# Side-chain preferences at an antibody interface with a bacterial deaminase-domain protein

The target was a bacterial CMP/dCMP-type deaminase domain-containing protein: MDEIQQYTALISEIIKKQSVILGPEIAILKARSVNGLMVDNDGKVTGVGNNPKETLQSLVDQYVELSGQIVKNALGSIFAKYPNITINK

The starting binder was an antibody Fv: VH: EVQLVESGGGLVQPGGSLRLSCAASGFTFSVFEMNWVRQAPGKGLEWVGQIFSSGLSYTTHYAESVKGRFTISRDDSKNSLYLQMNSLKTEDTAVYYCARLGGLFEGEEEYWGQGTTVTVSS VL: DIVMTQTPLSLSVTPGQPASISCKSSQSLLFNGRVTFLNWVLQKPGQSPQRLIYEVSNRDSGVPDRFSGSGSGTDFTLKISRVEAEDVGVYYCMQLLSLYTFGQGTKLEIK

Predicted structure:
């Protein structure tokens, strides 16, 4: 699985988890506010932009800003599936 | 197999300092938030604090009872979690657990170490 | 902070009889009408704590079906339909909506 595919899969899982917690409408709305991130009406990721690491970080920041600790508790198990992906800040 | 192993407990005088360590293995330590939880002799569990992963800027939070005195840190290259305890009080006497606390969904597993004992006494 | 209050603090039960533990939170643990941030943890004698139930009613792996969780909002219950000797220990409810807070614990003993 190439790098773009790994970021796409990781970002998709984050959005899916947040859709359960926040509801799909709010989760998709927040995902769509992230530059470079393309998400269809069903929450499927159709693009992650030219800098997928920055896209991933921005998505995490948006959800953390909205729901704080709730997002943080869910992220570890998702990231563990993608050990080659590291984010900062 | 997931393991969390605490060390560094001991006897210390009030006002003293002590540093606890927790060695993690069997999971990708670097992506999980980690927590310290303590249990005073004959008492219940008390959450002490947490530290998030690098993706969440290593943000820390503390129980009010320890804020300003305790500092949580981690070294992801060593799979290690730390608790620096300063200005210790007799009420800090407890078994201290290193924990990856679980979440609300299937697959968000919870793990605890065996604990290390801190005794703060004159 | 969210305060978690358990009753009773101690419970002595004849083997084979049911047990019921109440947990009340100072504010609703239901987030956005969707997810309730309440887990149960068991500490058996001489052991480290271990999660028993997540999100009100879901048993962790290996937890017998005689354990059941229920409740909503601010009021939660853990029930053991038939207490066995291996069930002795201290049961804690735990909120994880805003940081983490444990209840005081309920010590379960066999008569």
């Amino acid at each position: 699985m190439d790098e773009i595919q790994q970021y796409t899969a990781l970002i998709s899982e984050i959005i899916k988890k947040q859709s359960v917690i926040l509801g799909p409408e709010i989760a998709i709305l927040k995902a769509r506010s992230v530059n470079g991130l393309m998400v269809d009406n069903d929450g499927k990721v159709t693009g992650v932009g030219n800098n997928p690491k920055e896209t991933l970080q921005s998505l995490v920041d948006q959800y953390v800003e909205l729901s704080g600790q709730i997002v943080k508790n869910a992220l570890g198990s998702i990231f563990a599936k993608y050990p080659n992906i590291t984010i900062n800040k | 197999e997931v393991q969390l192993v605490e060390s560094g407990g001991g006897l210390v005088q009030p006002g003293g300092s002590l540093r606890l360590s927790c060695a993690a293995s069997g999971f990708t330590f670097s992506v999980f938030e980690m927590n310290w939880v303590r249990q005073a002799p004959g008492k219940g569990l008390e959450w002490v604090g947490q530290i998030f992963s690098s993706g969440l800027s290593y943000t820390t939070h503390y129980a009010e009872s320890v804020k300003g005195r305790f500092t949580i840190s981690r070294d992801d290259s060593k799979n290690s979690l730390y608790l620096q305890m300063n200005s210790l009080k007799t009420e800090d006497t407890a078994v201290y657990y290193c924990a990856r606390l679980g979440g609300l969904f299937e697959g968000e597993e919870e793990y605890w170490g065996q604990g290390t004992t801190v005794t703060v006494s004159s | 902070d969210i305060v978690m209050t358990q009753t009773p603090l101690s419970l002595s039960v004849t083997p084979g009889q049911p047990a019921s533990i109440s947990c009340k939170s100072s504010q609703s643990l239901l987030f956005n009408g969707r997810v309730t941030f309440l887990n149960w943890v068991l500490q058996k004698p001489g052991q480290s704590p271990q999660r028993l139930i997540y999100e009100v009613s879901n048993r962790d792996s290996g937890v017998p079906d005689r354990f059941s969780g229920s409740g909503s909002g601010t009021d939660f219950t853990l029930k053991i339909s038939r207490v066995e000797a291996e069930d002795v220990g201290v049961y804690y409810c735990m909120q994880l909506l805003s940081l983490y807070t444990f209840g005081q614990g309920t010590k379960l003993e066999i008569k």

The site was mostly helical, spanning target residues K17 to I26 and V60 to A80, with a loop around I87. Binder residues are prefixed H: (heavy) or L: (light), target residues are unprefixed, and numbering is sequential along each chain. Nothing was measured; structures and binding effects alike were computed. Each step modified the current lead and was compared with it.

## Heavy-chain loops and the helical face

The first step was H:F105Y + L:L96F. H:F105 had rested against K17, V20 and I21, while L:L96 grazed N73. Under this pair, predicted affinity fell sharply. No reliable pose emerged, so the contacts offered no explanation.

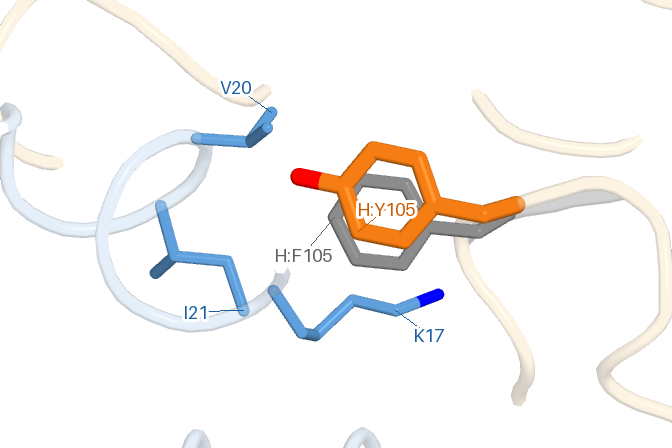
H:F105Y beside K17, V20 and I21, with the old side chain gray, the new one orange and target residues blue. Only one of the repeated predictions is pictured each time, with dashes for its possible hydrogen bonds; only those that persist from model to model count as bonds in the text.

H:V31I + L:L99N changed a valine lying against G76, F79 and A80 and a leucine touching Q69. The modelled association seemed to deteriorate greatly, and the binder could not be placed with confidence. Extra bulk against the helix or lost leucine packing could have been responsible.

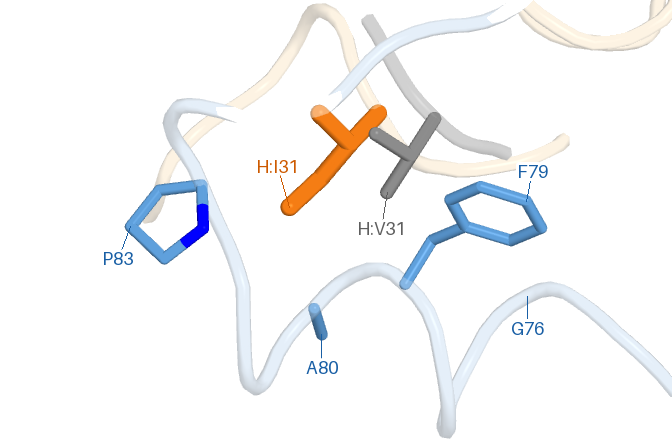
H:V31I beside G76, F79 and A80.

H:V31K + H:S54L altered the same valine and a serine that skimmed I87, N88 and K89. The predicted grip was much loosened. The pose was uncertain, although a charged lysine would plausibly suit F79 and A80 poorly.

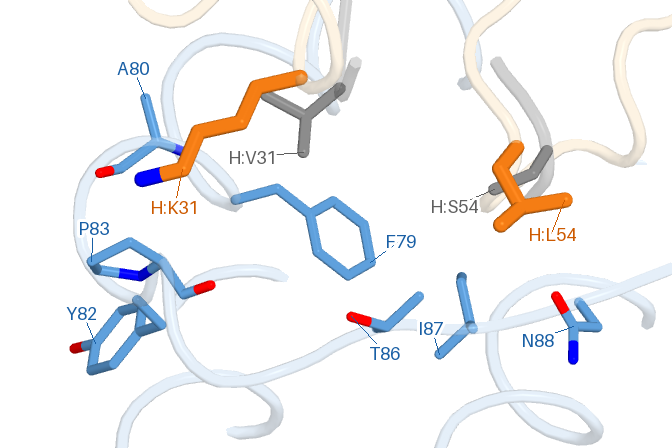
H:V31K + H:S54L, laid onto the current lead's pose, near F79, A80, I87 and N88.

H:V31S + H:F32Y replaced neighbours that together covered G76, S77, F79 and A80. These substitutions weakened computed binding severely, leaving no dependable geometry. Both added hydroxyls, which are costly to bury without a hydrogen-bond partner.

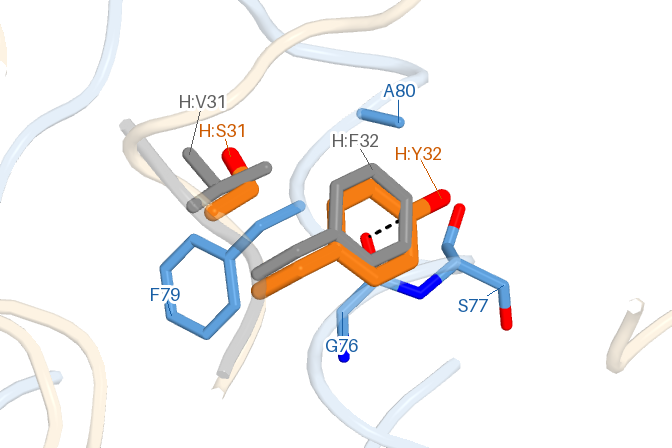
H:V31S + H:F32Y beside G76, S77, F79 and A80.

## Contacts around K72, I70, K89 and K17

H:F52Y + L:S98T changed a ring lying against K72 and a serine with no lasting target contact. Predicted affinity held about steady, and the starting design remained the current lead. The tyrosine still met K72 and the threonine stayed unengaged, suggesting that both additions were accommodated without contributing.

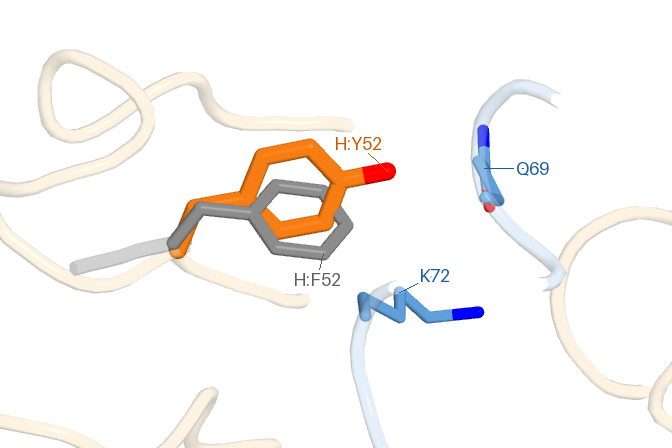
H:F52Y beside Q69 and K72.

L:F37Y + L:S98Q varied that serine again, along with a ring resting on I70. The computed association seemed to deteriorate. No trustworthy pose was obtained, though a hydroxyl beside the nonpolar I70 was one possible cause.

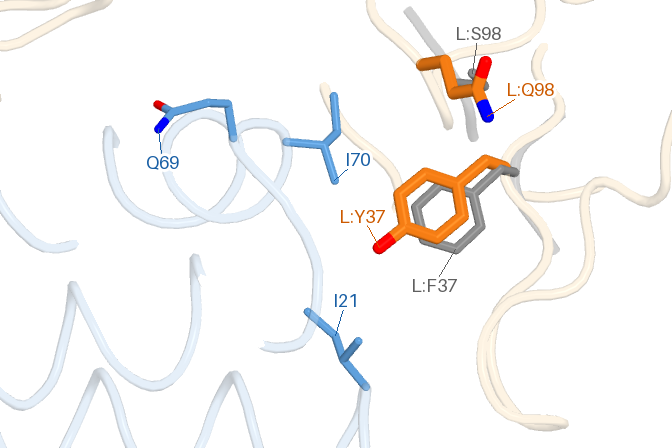
L:F37Y + L:S98Q near I21, Q69 and I70.

H:S57T + H:G107P altered a serine hydrogen-bonded to the K89 backbone and a glycine brushing S77. The modelled grip loosened greatly, and the binding mode was unresolved. Proline restricts backbone geometry and may have distorted CDR-H3.

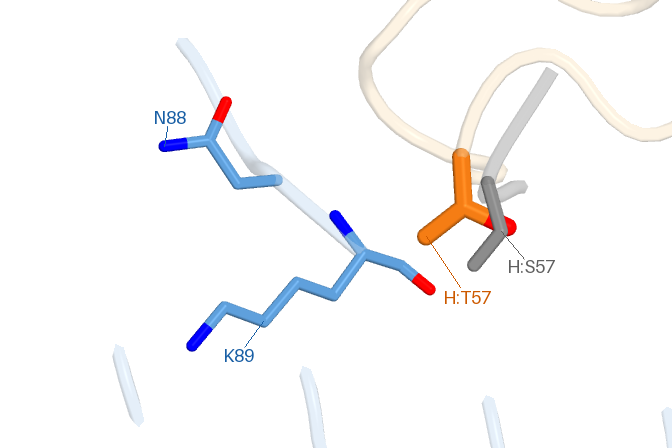
H:S57T, superposed on the current lead's pose, near N88 and K89.

H:E33L + H:E108D replaced one glutamate that lightly touched N73 and another that formed a salt bridge with K17. The pair weakened predicted binding considerably, with no reliable pose. The shorter aspartate may have reached K17 less well, or leucine may have suited the polar N73 poorly.

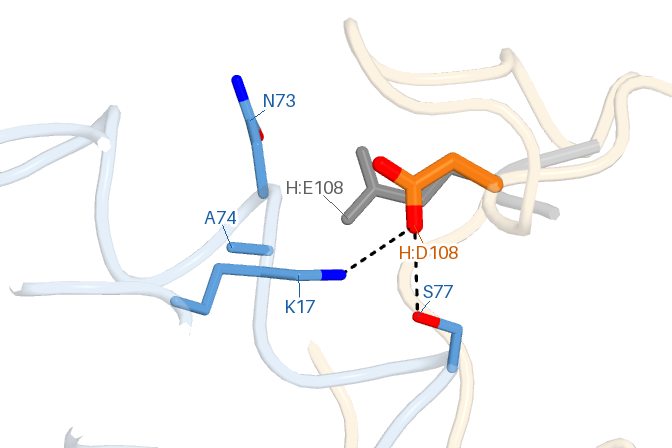
H:E108D near K17, N73, A74 and S77.

## CDR-L1 and the surface around L22

L:F31Y + L:N32R changed a ring contacting I21, L22 and I70 and an asparagine hydrogen-bonded to the L22 backbone. Predicted affinity rose sharply, and this variant became the current lead. The tyrosine kept the ring's contacts, L:R32 lay against L22, and L:R34 gained a hydrogen bond to the S19 backbone. Arginine's long aliphatic stem may have helped seat the loop, although neither substitution was tested alone.

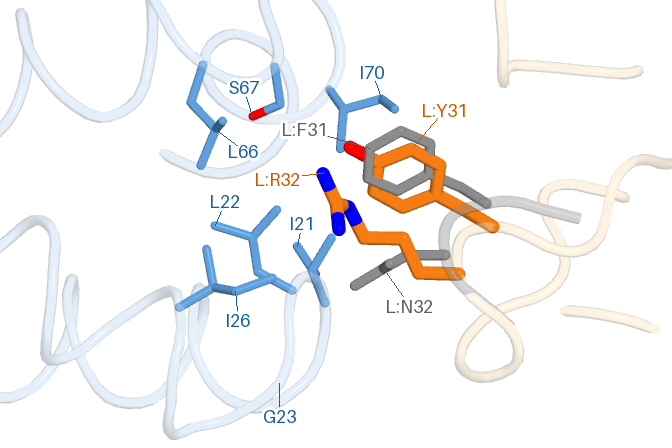
L:F31Y + L:N32R beside I21, L22, G23 and I70.

H:V31L + L:Y31W enlarged the valine facing G76, F79 and A80 and the tyrosine facing I21, L22 and I70. The modelled association seemed to worsen greatly, and placement became uncertain. Either larger side chain might have overcrowded its patch.

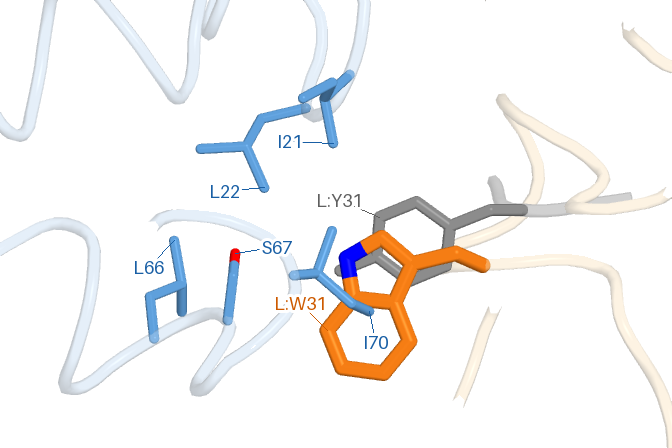
L:Y31W beside I21, L22 and I70.

H:G107P + L:R34K came next. In the current lead, the glycine's backbone hydrogen-bonded to S77, while the arginine bonded to the S19 and V20 backbones and covered L22 and G23. The predicted grip was much loosened, with no settled pose. Proline lacks a backbone amide hydrogen and lysine cannot reproduce arginine's spread of donors, so either could have mattered.

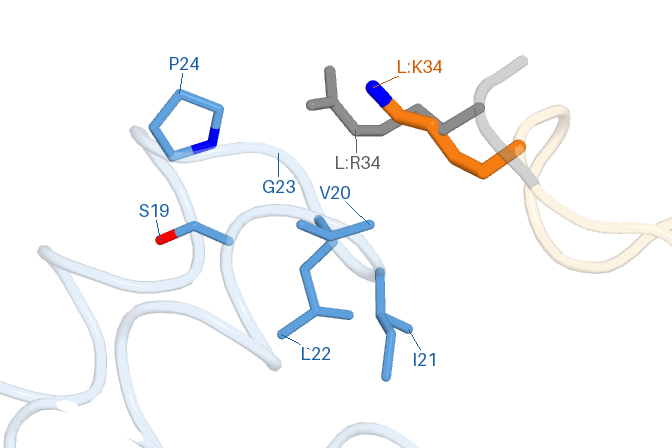
L:R34K beside S19, V20, L22 and G23.

## CDR-H2 and the edge of CDR-H3

H:L56F + L:Y31F replaced a leucine touching K72 and L75 and removed the hydroxyl from the ring on I21, L22 and I70. The pair strengthened computed binding and was carried forward. H:F56 kept the leucine's contacts and also reached V60 and I87, while H:F52 gained contact with Q69 and N73. Because L:F31 retained the tyrosine's partners, fuller hydrophobic packing by H:F56 was the likelier explanation.

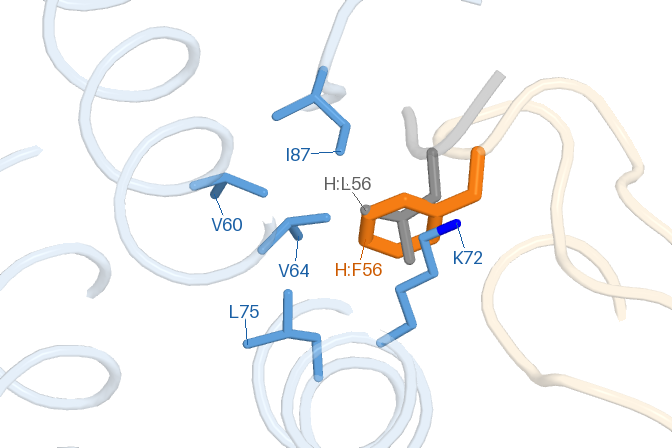
H:L56F among V60, K72, L75 and I87.

H:S54F + L:Y100F changed a serine skimming N88 and K89 and a tyrosine grazing N73. Predicted affinity stayed about level, and the pair was not retained. H:F54 lay against N88 and hydrogen-bonded to it through its backbone, while L:F100 still grazed N73. Added contact with this terminal loop apparently counted for little.

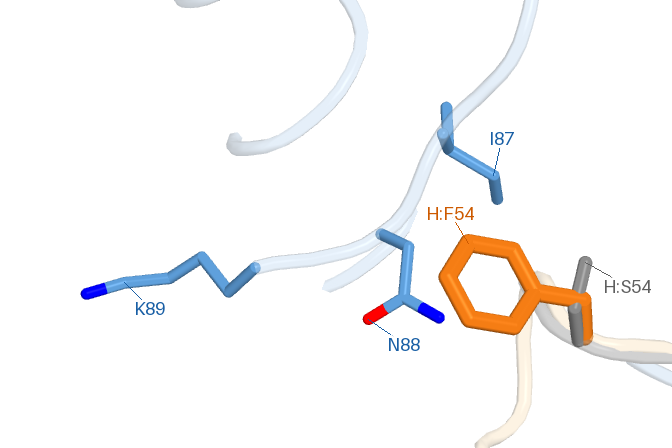
H:S54F beside I87, N88 and K89.

H:F56L + H:G107D replaced the ring spanning V60, K72, L75 and I87 and the glycine near S77. The modelled association seemed to deteriorate. The aspartate formed salt bridges with K17 and K81, but the leucine reached only K72 and L75. Lost packing may have outweighed any electrostatic benefit.

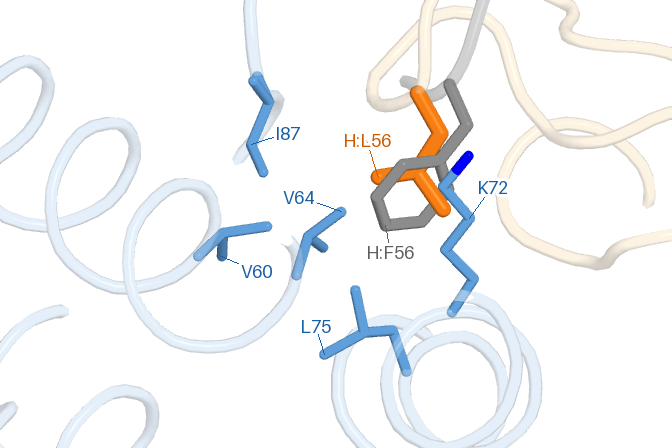
H:F56L among V60, K72, L75 and I87.

H:S57T + H:G107E altered residues that only brushed K89 and S77, respectively. The predicted grip tightened, and the variant became the current lead. H:E107 formed a salt bridge with K17, while H:T57 made no persistent contact. L:V35 shifted from V20 to I21, and L:R34 lost its bond to S19. The added charge pair probably helped, this time with H:F56 in place. The tolerance of threonine also pointed to proline as the earlier liability in H:S57T + H:G107P.

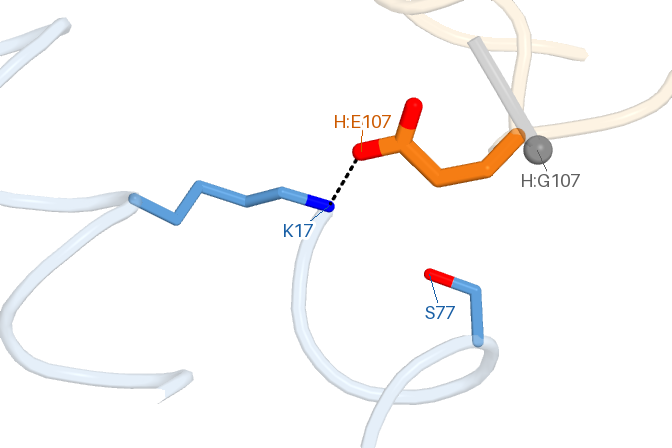
H:G107E beside K17 and S77.

## Aromatic positions in CDR-H2 and CDR-L1

H:F52S + H:F56Q replaced one ring lying on Q69 and K72 and another on V60, K72, L75 and I87. The substitutions weakened predicted binding severely. The serine had no stable contact and the glutamine kept only K72. Framework residue H:H61 also lost its packing and hydrogen bond with Q69, although L:R34 regained S19. Polar side chains apparently could not replace the rings' broad packing surfaces.

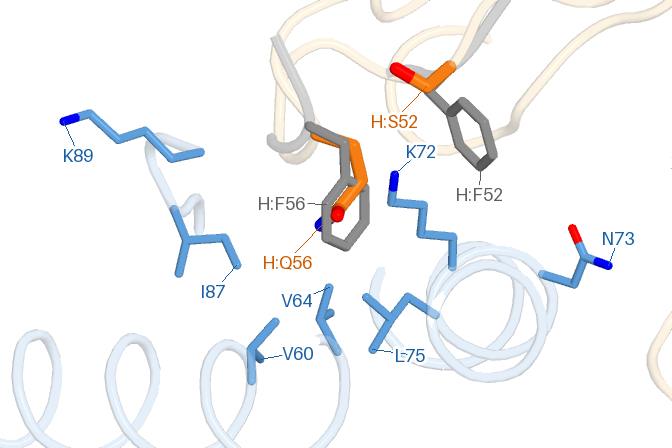
H:F52S + H:F56Q near V60, K72, N73, L75 and I87.

H:F56S + L:Y100T changed the same H:F56 ring and the tyrosine at the edge of N73. Computed affinity dropped steeply. The serine touched only K72, the threonine was disengaged, and H:H61 lost its bond to Q69, while L:R34 again recovered S19. Uncovering V60, L75 and I87 was the likely common cause in these two steps.

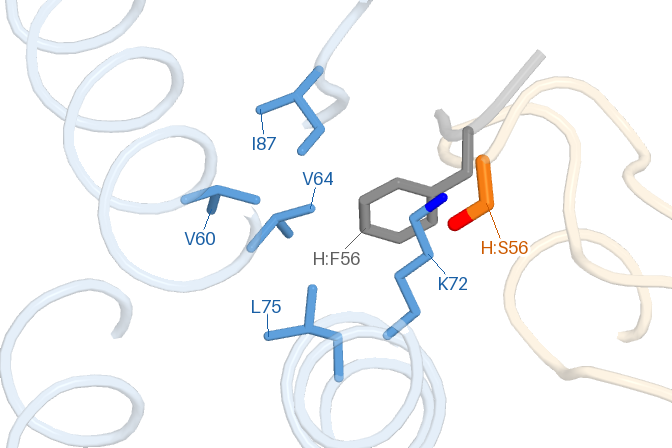
H:F56S among V60, K72, L75 and I87.

L:F31A + L:R34F altered the ring on I21, L22 and I70 and the arginine that bonded to the V20 backbone and covered L22 and G23. The modelled grip loosened greatly. The alanine merely grazed I21, and the phenylalanine V20 and I21. H:F56 also lost L75 and H:H61 its bond to Q69, suggesting that CDR-L1 helped position the whole Fv.

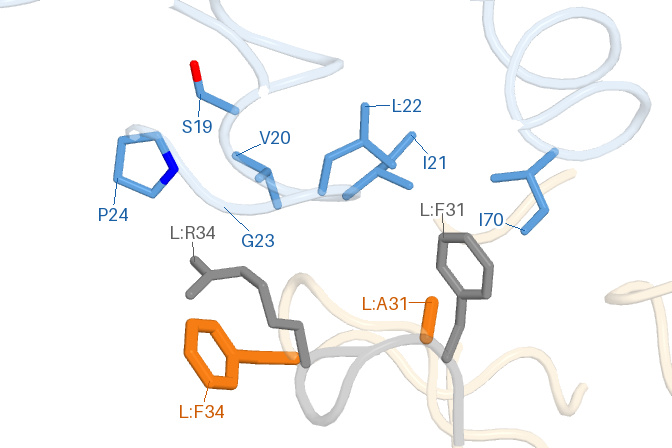
L:F31A + L:R34F near V20, I21, L22, G23 and I70.

## The assembled interface

The best design overall carried H:L56F + H:S57T + H:G107E + L:N32R. It had a confidently modelled interface and was predicted to bind far better than the starting design.

Its sequence was: VH: EVQLVESGGGLVQPGGSLRLSCAASGFTFSVFEMNWVRQAPGKGLEWVGQIFSSGFTYTTHYAESVKGRFTISRDDSKNSLYLQMNSLKTEDTAVYYCARLGGLFEEEEEYWGQGTTVTVSS VL: DIVMTQTPLSLSVTPGQPASISCKSSQSLLFRGRVTFLNWVLQKPGQSPQRLIYEVSNRDSGVPDRFSGSGSGTDFTLKISRVEAEDVGVYYCMQLLSLYTFGQGTKLEIK

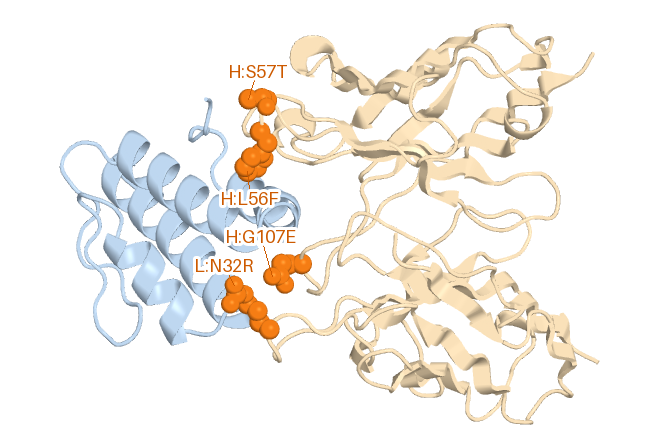
The whole final complex, with the target pale blue, the binder pale orange and side chains that differ from the start as orange spheres.

The predictions favoured aromatic cover of the target's nonpolar surfaces. The clearest case was H:F56 against V60, K72, L75 and I87, supported by phenylalanine or tyrosine at H:52. Either ring also served at L:31 against I21, L22 and I70. H:V31, H:F32, H:F105 and L:F37 were best left unchanged, although each was varied only alongside another substitution.

Around this packing, the predictions favoured glutamates at H:107 and H:108 facing K17, and arginines at L:32 and L:34 along L22, the latter donating a hydrogen bond to the target backbone. They disfavoured variants with smaller or polar residues at H:56, alanine or tryptophan at L:31, proline at H:107, or lysine or phenylalanine at L:34.